# Mutations in a nanobody against a LytTR family regulator

The starting design was a 123-residue nanobody, modelled with its CDR2 against a LytTR family transcriptional regulator from Cytophagales, possibly a single domain of that protein.

Target: MSTASTASSARANAEELQNLRLYQREVGQQSFPVANLVFLQSETNYTWLYWQDGKRMLMPRTLKFYEPKLPKQHFFRLHRNCVVNARYIVAIEREQGGIFVVLTTGERLAISRRRWTAVKQFIHQYKLSMAN

Starting nanobody: QVQLVESGGGLVQAGGSLRLSCAASGRTDSVNGMGWFRQAPGKERESVAAIFFFLGSRHYADSVKGRFTISRDNSKNTVYLQMNSLKPEDTAVYYCAAGERPGYMKVENYDYWGQGTQVTVSS

Predicted complex (target, then binder):
Amino acid sequence: MSTASTASSARANAEELQNLRLYQREVGQQSFPVANLVFLQSETNYTWLYWQDGKRMLMPRTLKFYEPKLPKQHFFRLHRNCVVNARYIVAIEREQGGIFVVLTTGERLAISRRRWTAVKQFIHQYKLSMAN
Amino acid sequence: QVQLVESGGGLVQAGGSLRLSCAASGRTDSVNGMGWFRQAPGKERESVAAIFFFLGSRHYADSVKGRFTISRDNSKNTVYLQMNSLKPEDTAVYYCAAGERPGYMKVENYDYWGQGTQVTVSS
């Protein structure tokens, strides 16, 4: 068993193999690759899950229910109502209305003023981890 | 005004490995992501892998996860596709693509394309 030569590869691929198990009334329980989840957005007591193929799912659980189930190396909170998968961020843009992440799907998500310092720190560390 | 030149294709036996390279030249400072696509005879062009330059994020088609690895040269002008454990189903023309605002895994989100390099995996 060779552990030394595969350790860094295993870390890089860990999130891609992780699944999120979701129950839907008409379909039952299914597993979805976490790597395909682009962002989550709360709506009262419900959470929208936005997927890389452009589909979205409304789940009867709060964002606080889902956030601990997501790998922290890739997912982080932009504000109280939104968690994003950093894998899908292509840019940060500053406008008169605030600071936004731009996603590969075309979505633009606001970053709260209170979260900006934490977002910058996360982005910085994320870039270091991806550089290897 | 970006030119992409692929290399590294060829004939290999199943289980073997190949490494594709894509060298970008021209006005590459506007490129924010690069990817590999492939097209087998009679099939639609499909995404294989992509790397987005802002955060270094890497994405793979389900069919190649764990076998293929996309990487980028420190010079930032070249990306590679390391293809391991090759299967006959991987036989295709492989295209390098680059975009200023690349979308995840979609042909229409890439502005520049190479001419393609043939990969043939024999059983």
């Amino acid at each position: 068993m060779s552990t030394a030569s595969t350790a860094s590869s295993a870390r890089a691929n860990a999130e891609e193999l992780q699944n999120l198990r979701l129950y839907q009334r008409e379909v039952g329980q299914q597993s979805f690759p976490v790597a395909n989840l682009v962002f989550l957005q709360s709506e009262t007591n419900y959470t929208w899950l936005y997927w890389q193929d452009g589909k979205r799912m409304l789940m009867p659980r709060t964002l606080k229910f889902y956030e601990p189930k997501l790998p922290k190396q890739h997912f982080f909170r932009l504000h109280r109502n939104c968690v994003v998968n950093a894998r899908y961020i292509v840019a940060i843009e500053r406008e008169q209305g605030g600071i936004f992440v731009v996603l590969t799907t075309g979505e633009r998500l606001a970053i709260s003023r209170r979260r900006w310092t934490a977002v910058k720190q996360f982005i910085h560390q994320y870039k270091l981890s991806m550089a290897n | 005004q970006v030119q992409l030149v692929e290399s590294g294709g060829g004939l290999v036996q199943a289980g073997g490995s190949l490494r594709l390279s894509c060298a970008a030249s021209g006005r590459t400072d506007s490129v924010n992501g690069m990817g590999w696509f492939r097209q087998a005879p009679g099939k639609e062009r499909e995404s294989v892998a992509a790397i987005f330059f802002f955060l270094g994020s890497r994405h793979y088609a389900d069919s190649v996860k764990g076998r293929f690895t996309i990487s980028r040269d420190n010079s930032k002008n070249t990306v590679y596709l390391q293809m391991n454990s090759l299967k006959p189903e991987d036989t295709a023309v492989y295209y390098c693509a680059a975009g200023e605002r690349p979308g995840y895994m979609k042909v229409e989100n890439y502005d520049y394309w190479g001419q393609g390099t043939q990969v043939t995996v024999s059983s």

Numbering is sequential along each chain rather than by an antibody scheme. All structures and outcomes here are computed predictions, unverified by measurement.

Binder F52 and F54 lay on the target strand around V90, while L55 reached the helix carrying I123, Y126 and K127. Binder S57, R58 and H59 hydrogen-bonded to target R87, and framework Y60 touched target E16. In CDR3, R101 formed a salt bridge with target E93, and Y104 rested against target Q52 and Y88.

Every mutation below is in the binder. Each mutant was built from and compared with the incumbent, the best design so far, and was carried forward only if it did better.

## 1. D29S and R58T

D29 in CDR1 had no lasting target contact, while R58 bonded to target R87 through its backbone. Predicted affinity was about level with the incumbent, which stayed. S29 remained free and T58 kept the bond, suggesting that arginine's side chain was dispensable here.

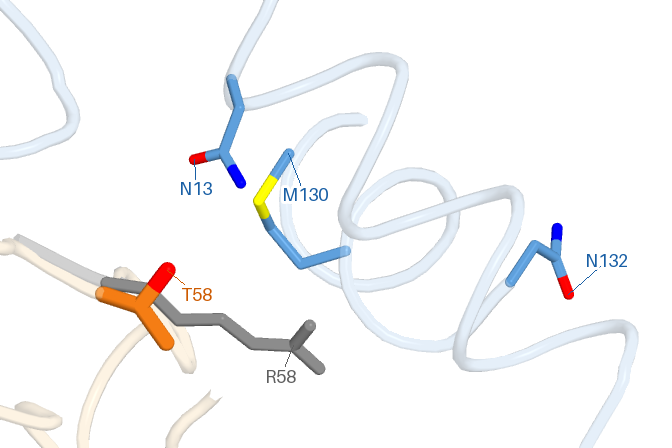
R58T with target N13, M130 and N132, showing the old side chain in gray, the new in orange and the target in blue. Throughout, dashed lines are the polar contacts of just the one model drawn; the description keeps to bonds found in a majority of the models.

## 2. F54M and Y104D

F54 covered target I89, V90, A91, I92 and K127, and Y104 met Q52 and Y88. With both replaced, the binder was expected to bind worse. M54 lost target I89 and K127, while D104 moved to hydrogen-bond with target T104 and T105. These bonds, and a new one from binder S57 to target A86, apparently could not replace the aromatic packing.

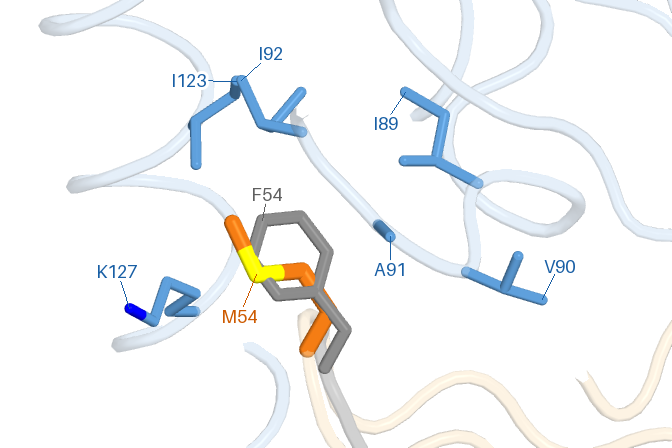
F54M with target I89 to I92, I123 and K127.

## 3. L55R and G56D

L55 sat among target A86, I89, I123, Y126 and K127, and G56 grazed M130. Following these mutations, the predicted complex was far less stable. No reliable binding mode emerged. Charge probably suited this largely nonpolar site poorly, though losing glycine's flexibility may also have mattered.

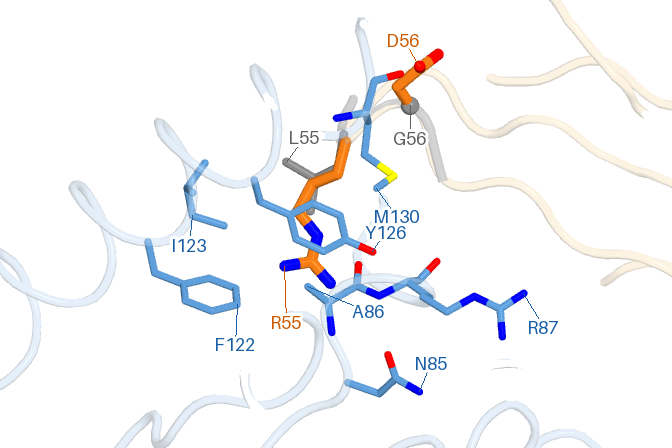
L55R and G56D, overlaid on the incumbent's pose, with target A86, R87, I123, Y126 and M130.

## 4. D29S and F52Y

D29 was away from the interface, and F52 lay against target V90 and T104. When these mutations were introduced, predicted binding improved, and the mutant became the incumbent. Y52 kept the same partners and S29 had none, so the contacts did not explain the gain.

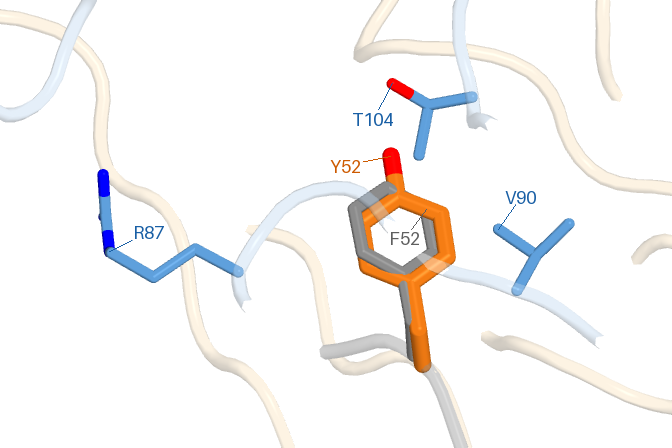
F52Y with target R87, V90 and T104.

## 5. H59W and Y104R

H59 hydrogen-bonded to target R87 and leaned on R87 and Y88. Y104 touched target Q52 and Y88, with a backbone bond to T104. Predicted affinity declined from the incumbent. The binder shifted, leaving W59 skimming target T104 and R104 against T105 and G106. Binder L55 lost target A86 and R58 lost its bond to R87, so the hold around R87 and Y88 had probably been important.

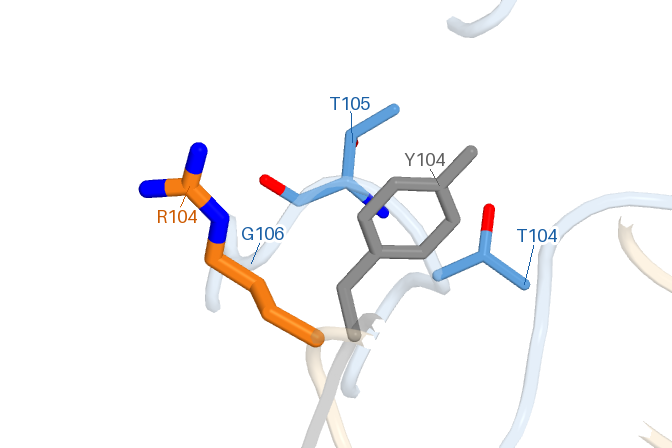
Y104R with target T104, T105 and G106, the incumbent overlaid on the mutant's pose.

## 6. F54Q and P102D

F54 spanned target I89 to I92 and K127, while P102 in CDR3 brushed V90. With these mutations, the binder was expected to bind far worse. It could not be placed with confidence, plausibly because both polar replacements faced a hydrophobic strand.

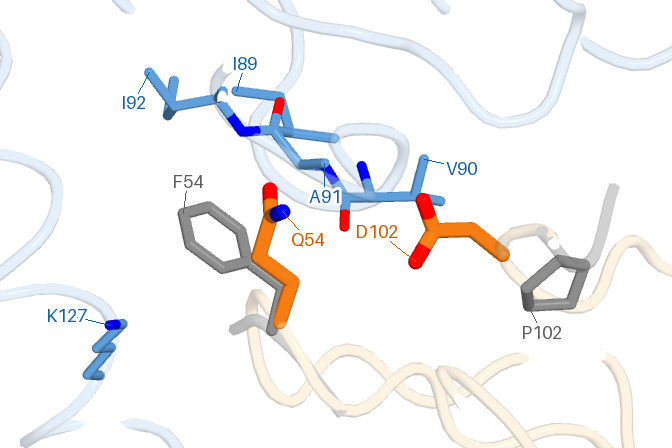
F54Q and P102D, overlaid on the incumbent's pose, with target I89 to I92 and K127.

## 7. V31L and N32Y

Neither V31 nor N32 in CDR1 made a persistent contact. Following these mutations, the modelled complex was more stable, and the mutant became the incumbent. Y32 settled on target V90 while L31 stayed free. Binder L55 regained target I123, and G103 formed a backbone bond with target T104. Extra cover over V90 was a plausible cause, although the two mutations were not tested separately.

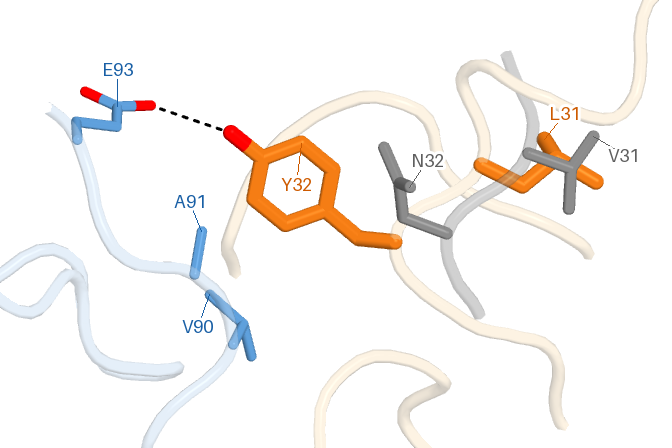
V31L and N32Y with target V90, A91 and E93.

## 8. Y52D and Y104H

Y52 covered target V90 and T104, while Y104 lay against Q52, Y88 and T104 and bonded to the T104 backbone. When both were replaced, predicted binding was greatly weakened. No dependable pose was found. Burying aspartate against valine was probably costly, and the smaller histidine may have added to the loss.

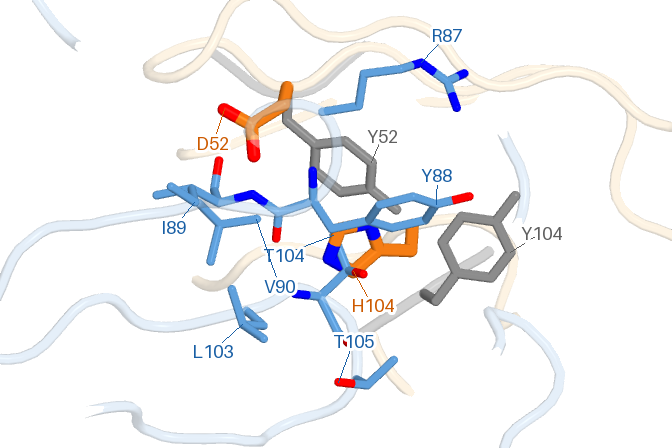
Y52D and Y104H, overlaid on the incumbent's pose, with target R87 to V90 and L103 to T105.

## 9. S57A and G103E

S57 hydrogen-bonded to the backbone of target R87, and G103 to that of T104. Predicted affinity fell far below the incumbent. A57 still touched R87 but lacked the bonding hydroxyl. E103 only skimmed target T104 and G106, and binder Y104 lost target Y88. The close backbone approach may have required glycine.

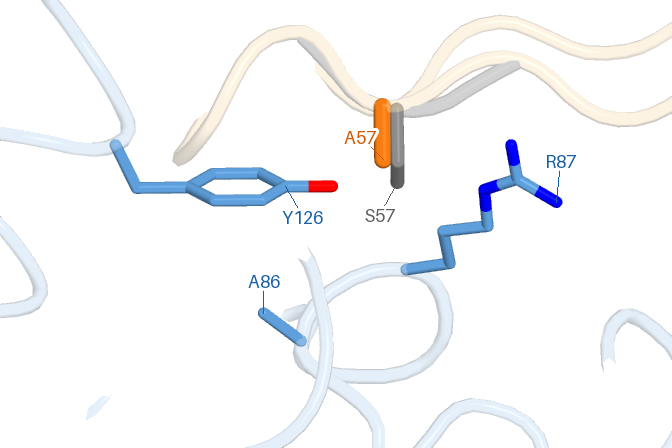
S57A with target A86, R87 and Y126.

## 10. Y52I and F54W

Y52 rested on target V90 and T104, and F54 on I89 to I92 and K127. With these mutations, the binder was expected to bind far worse. I52 kept its partners and W54 merely traded K127 for I123, so the contacts left the drop unexplained. Shape may have mattered as well as hydrophobicity.

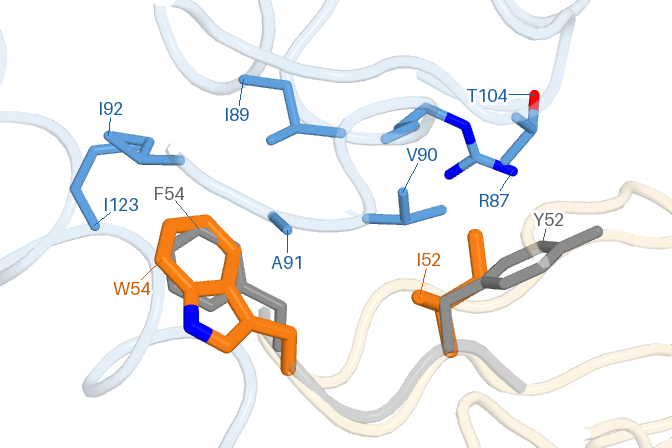
Y52I and F54W with target R87, I89 to I92, T104 and I123.

## 11. F54S and Y104R

F54 lay along target I89 to I92 and K127, and Y104 against Q52, Y88 and T104. Following these mutations, the predicted complex was much less stable. S54 kept only target A91 and a backbone bond to K127. R104 bonded to the backbones of target Q52 and T104 but left Y88. Binder R58 and G103 lost their backbone bonds. The new polar contacts seemed a poor exchange for two rings.

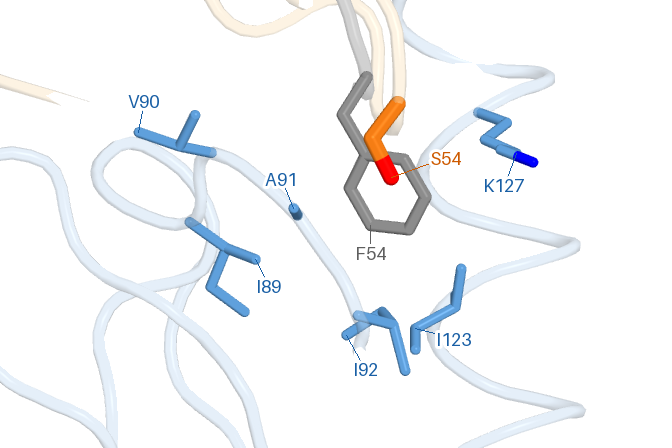
F54S with target I89 to I92, I123 and K127.

## 12. Y52F and N109D

Y52 touched target V90 and T104, whereas N109 in CDR3 had no regular partner. When these mutations were introduced, predicted binding improved, and the mutant became the incumbent. The restored F52 had the same neighbours and D109 had none, leaving no visible cause. Alongside mutant 4, this suggested that either ring suited position 52.

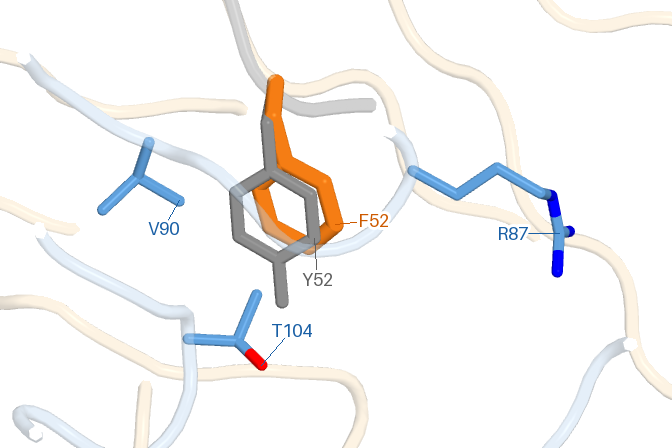
Y52F with target R87, V90 and T104.

## 13. L55D and S57Y

L55 nestled between target A86, I89 and the I123 helix, while S57 bonded to R87. Predicted affinity dropped steeply from the incumbent. The binder had no credible placement. As in mutant 3, charge at position 55 was a likely liability, and tyrosine may have crowded the serine's site.

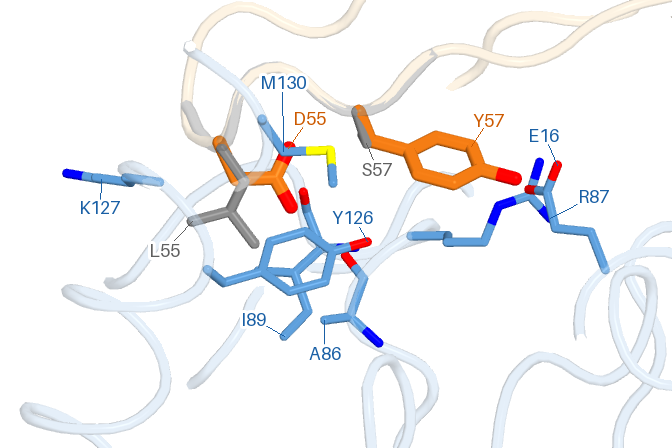
L55D and S57Y, overlaid on the incumbent's pose, with target A86, R87, I89, Y126 and K127.

## 14. F54Y and Y104I

F54 now contacted target I89 to I92 and I123, and Y104 met Q52, Y88 and T104. With these mutations, the binder was expected to bind far worse. Y54 held the strand, exchanging I123 for K127. I104 only grazed target T104, and binder H59 lost a hydrogen bond to target R87. The changes pointed more toward position 104, without clearing Y54.

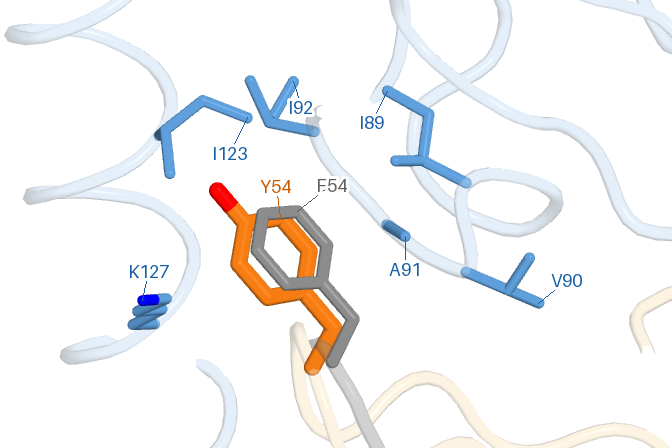
F54Y with target I89 to I92, I123 and K127.

## 15. Y32P and F52I

Y32 and F52 shared target V90, and F52 also reached T104. Following these mutations, the modelled complex was far less stable. P32 lost contact and I52 kept only V90. Binder P102 left target V102, and G103 lost its bond to T104, suggesting that the rings had also helped seat CDR3.

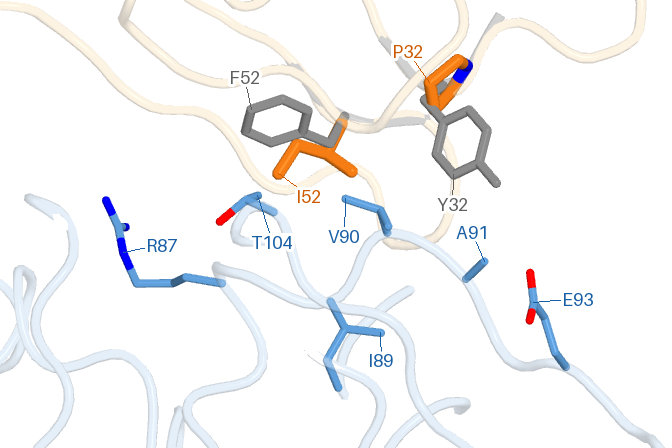
Y32P and F52I with target R87, I89 to A91, E93 and T104.

## 16. Y32V and F54K

Y32 rested on target V90, and F54 on I89 to I92 and I123. When both were replaced, predicted binding was weakened. V32 scarcely reached V90, and K54 retained only A91 and I92, probably leaving the hydrophobic strand less well covered.

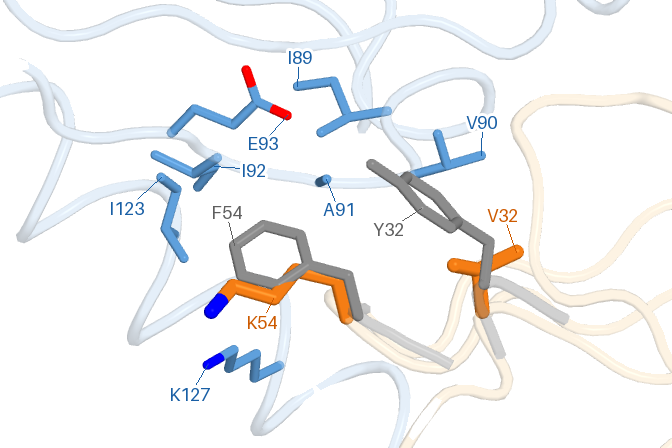
Y32V and F54K with target I89 to E93, I123 and K127.

## 17. F54Q and G103T

F54 covered target I89 to I92 and I123, and G103 bonded to the T104 backbone. Predicted affinity declined sharply from the incumbent. Q54 touched target A91 and bonded to the I92 backbone, while T103 lost glycine's bond. Binder Y32 gained target A91, but Y104 lost Q52 and Y88, and H59 lost a bond to R87. A side chain at 103 may again have displaced CDR3.

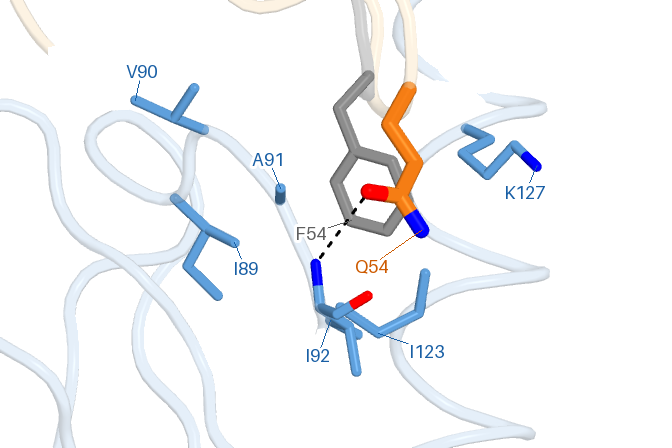
F54Q with target I89 to I92, I123 and K127.

## 18. Y32K and F54L

Y32 lay on target V90, beside the contacts of F54 with I89 to I92 and I123. With these mutations, the binder was expected to bind far worse. K32 only brushed V90 and A91, L54 lost I89 and I123, and binder G103 lost its backbone bond. Leucine, though hydrophobic, apparently lacked the ring's reach.

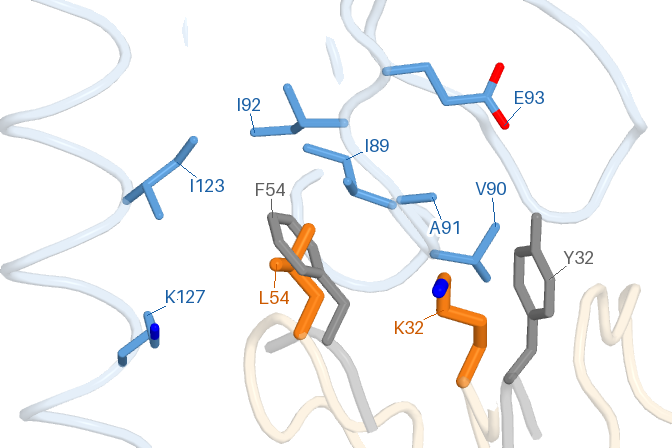
Y32K and F54L with target I89 to E93, I123 and K127.

## The final design and what the target wants

Mutant 12 was the best overall, with a confidently modelled interface and far better predicted binding than the start. It carried D29S, V31L, N32Y and N109D, with position 52 back at phenylalanine.

Final nanobody: QVQLVESGGGLVQAGGSLRLSCAASGRTSSLYGMGWFRQAPGKERESVAAIFFFLGSRHYADSVKGRFTISRDNSKNTVYLQMNSLKPEDTAVYYCAAGERPGYMKVEDYDYWGQGTQVTVSS

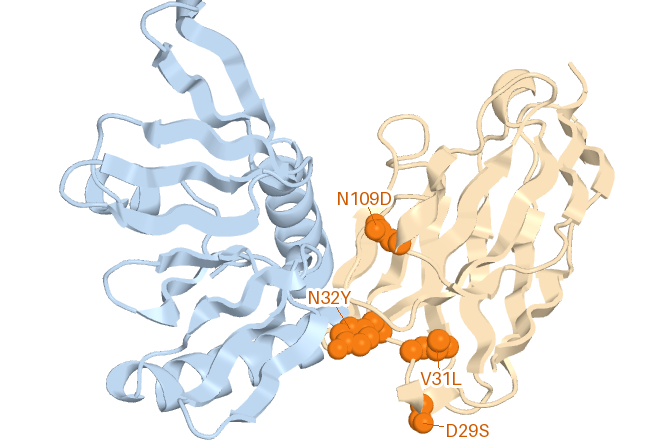
The final complex, with the target pale blue, the binder pale orange and side chains that differ from the start as orange spheres.

Mutations came in pairs, so preferences at single positions are inferences. The predictions favored aromatic cover over target I89 to I92, with tyrosine at binder position 32, phenylalanine or tyrosine at 52, and phenylalanine at 54. They also favored leucine at 55, against the I123 helix.

Around that core, they favored S57 and H59 hydrogen-bonding to target R87, with some side-chain freedom at 58. In CDR3, they favored P102 against target V90 and V102, G103 for the backbone bond to target T104, and Y104 against target Q52 and Y88.

The predictions argued against charged or small polar residues at 52, 54 and 55, any side chain tried at 103, and trading aromatic packing for scattered hydrogen bonds. Even conservative replacements of F54 appeared only in mutants with weaker predicted binding.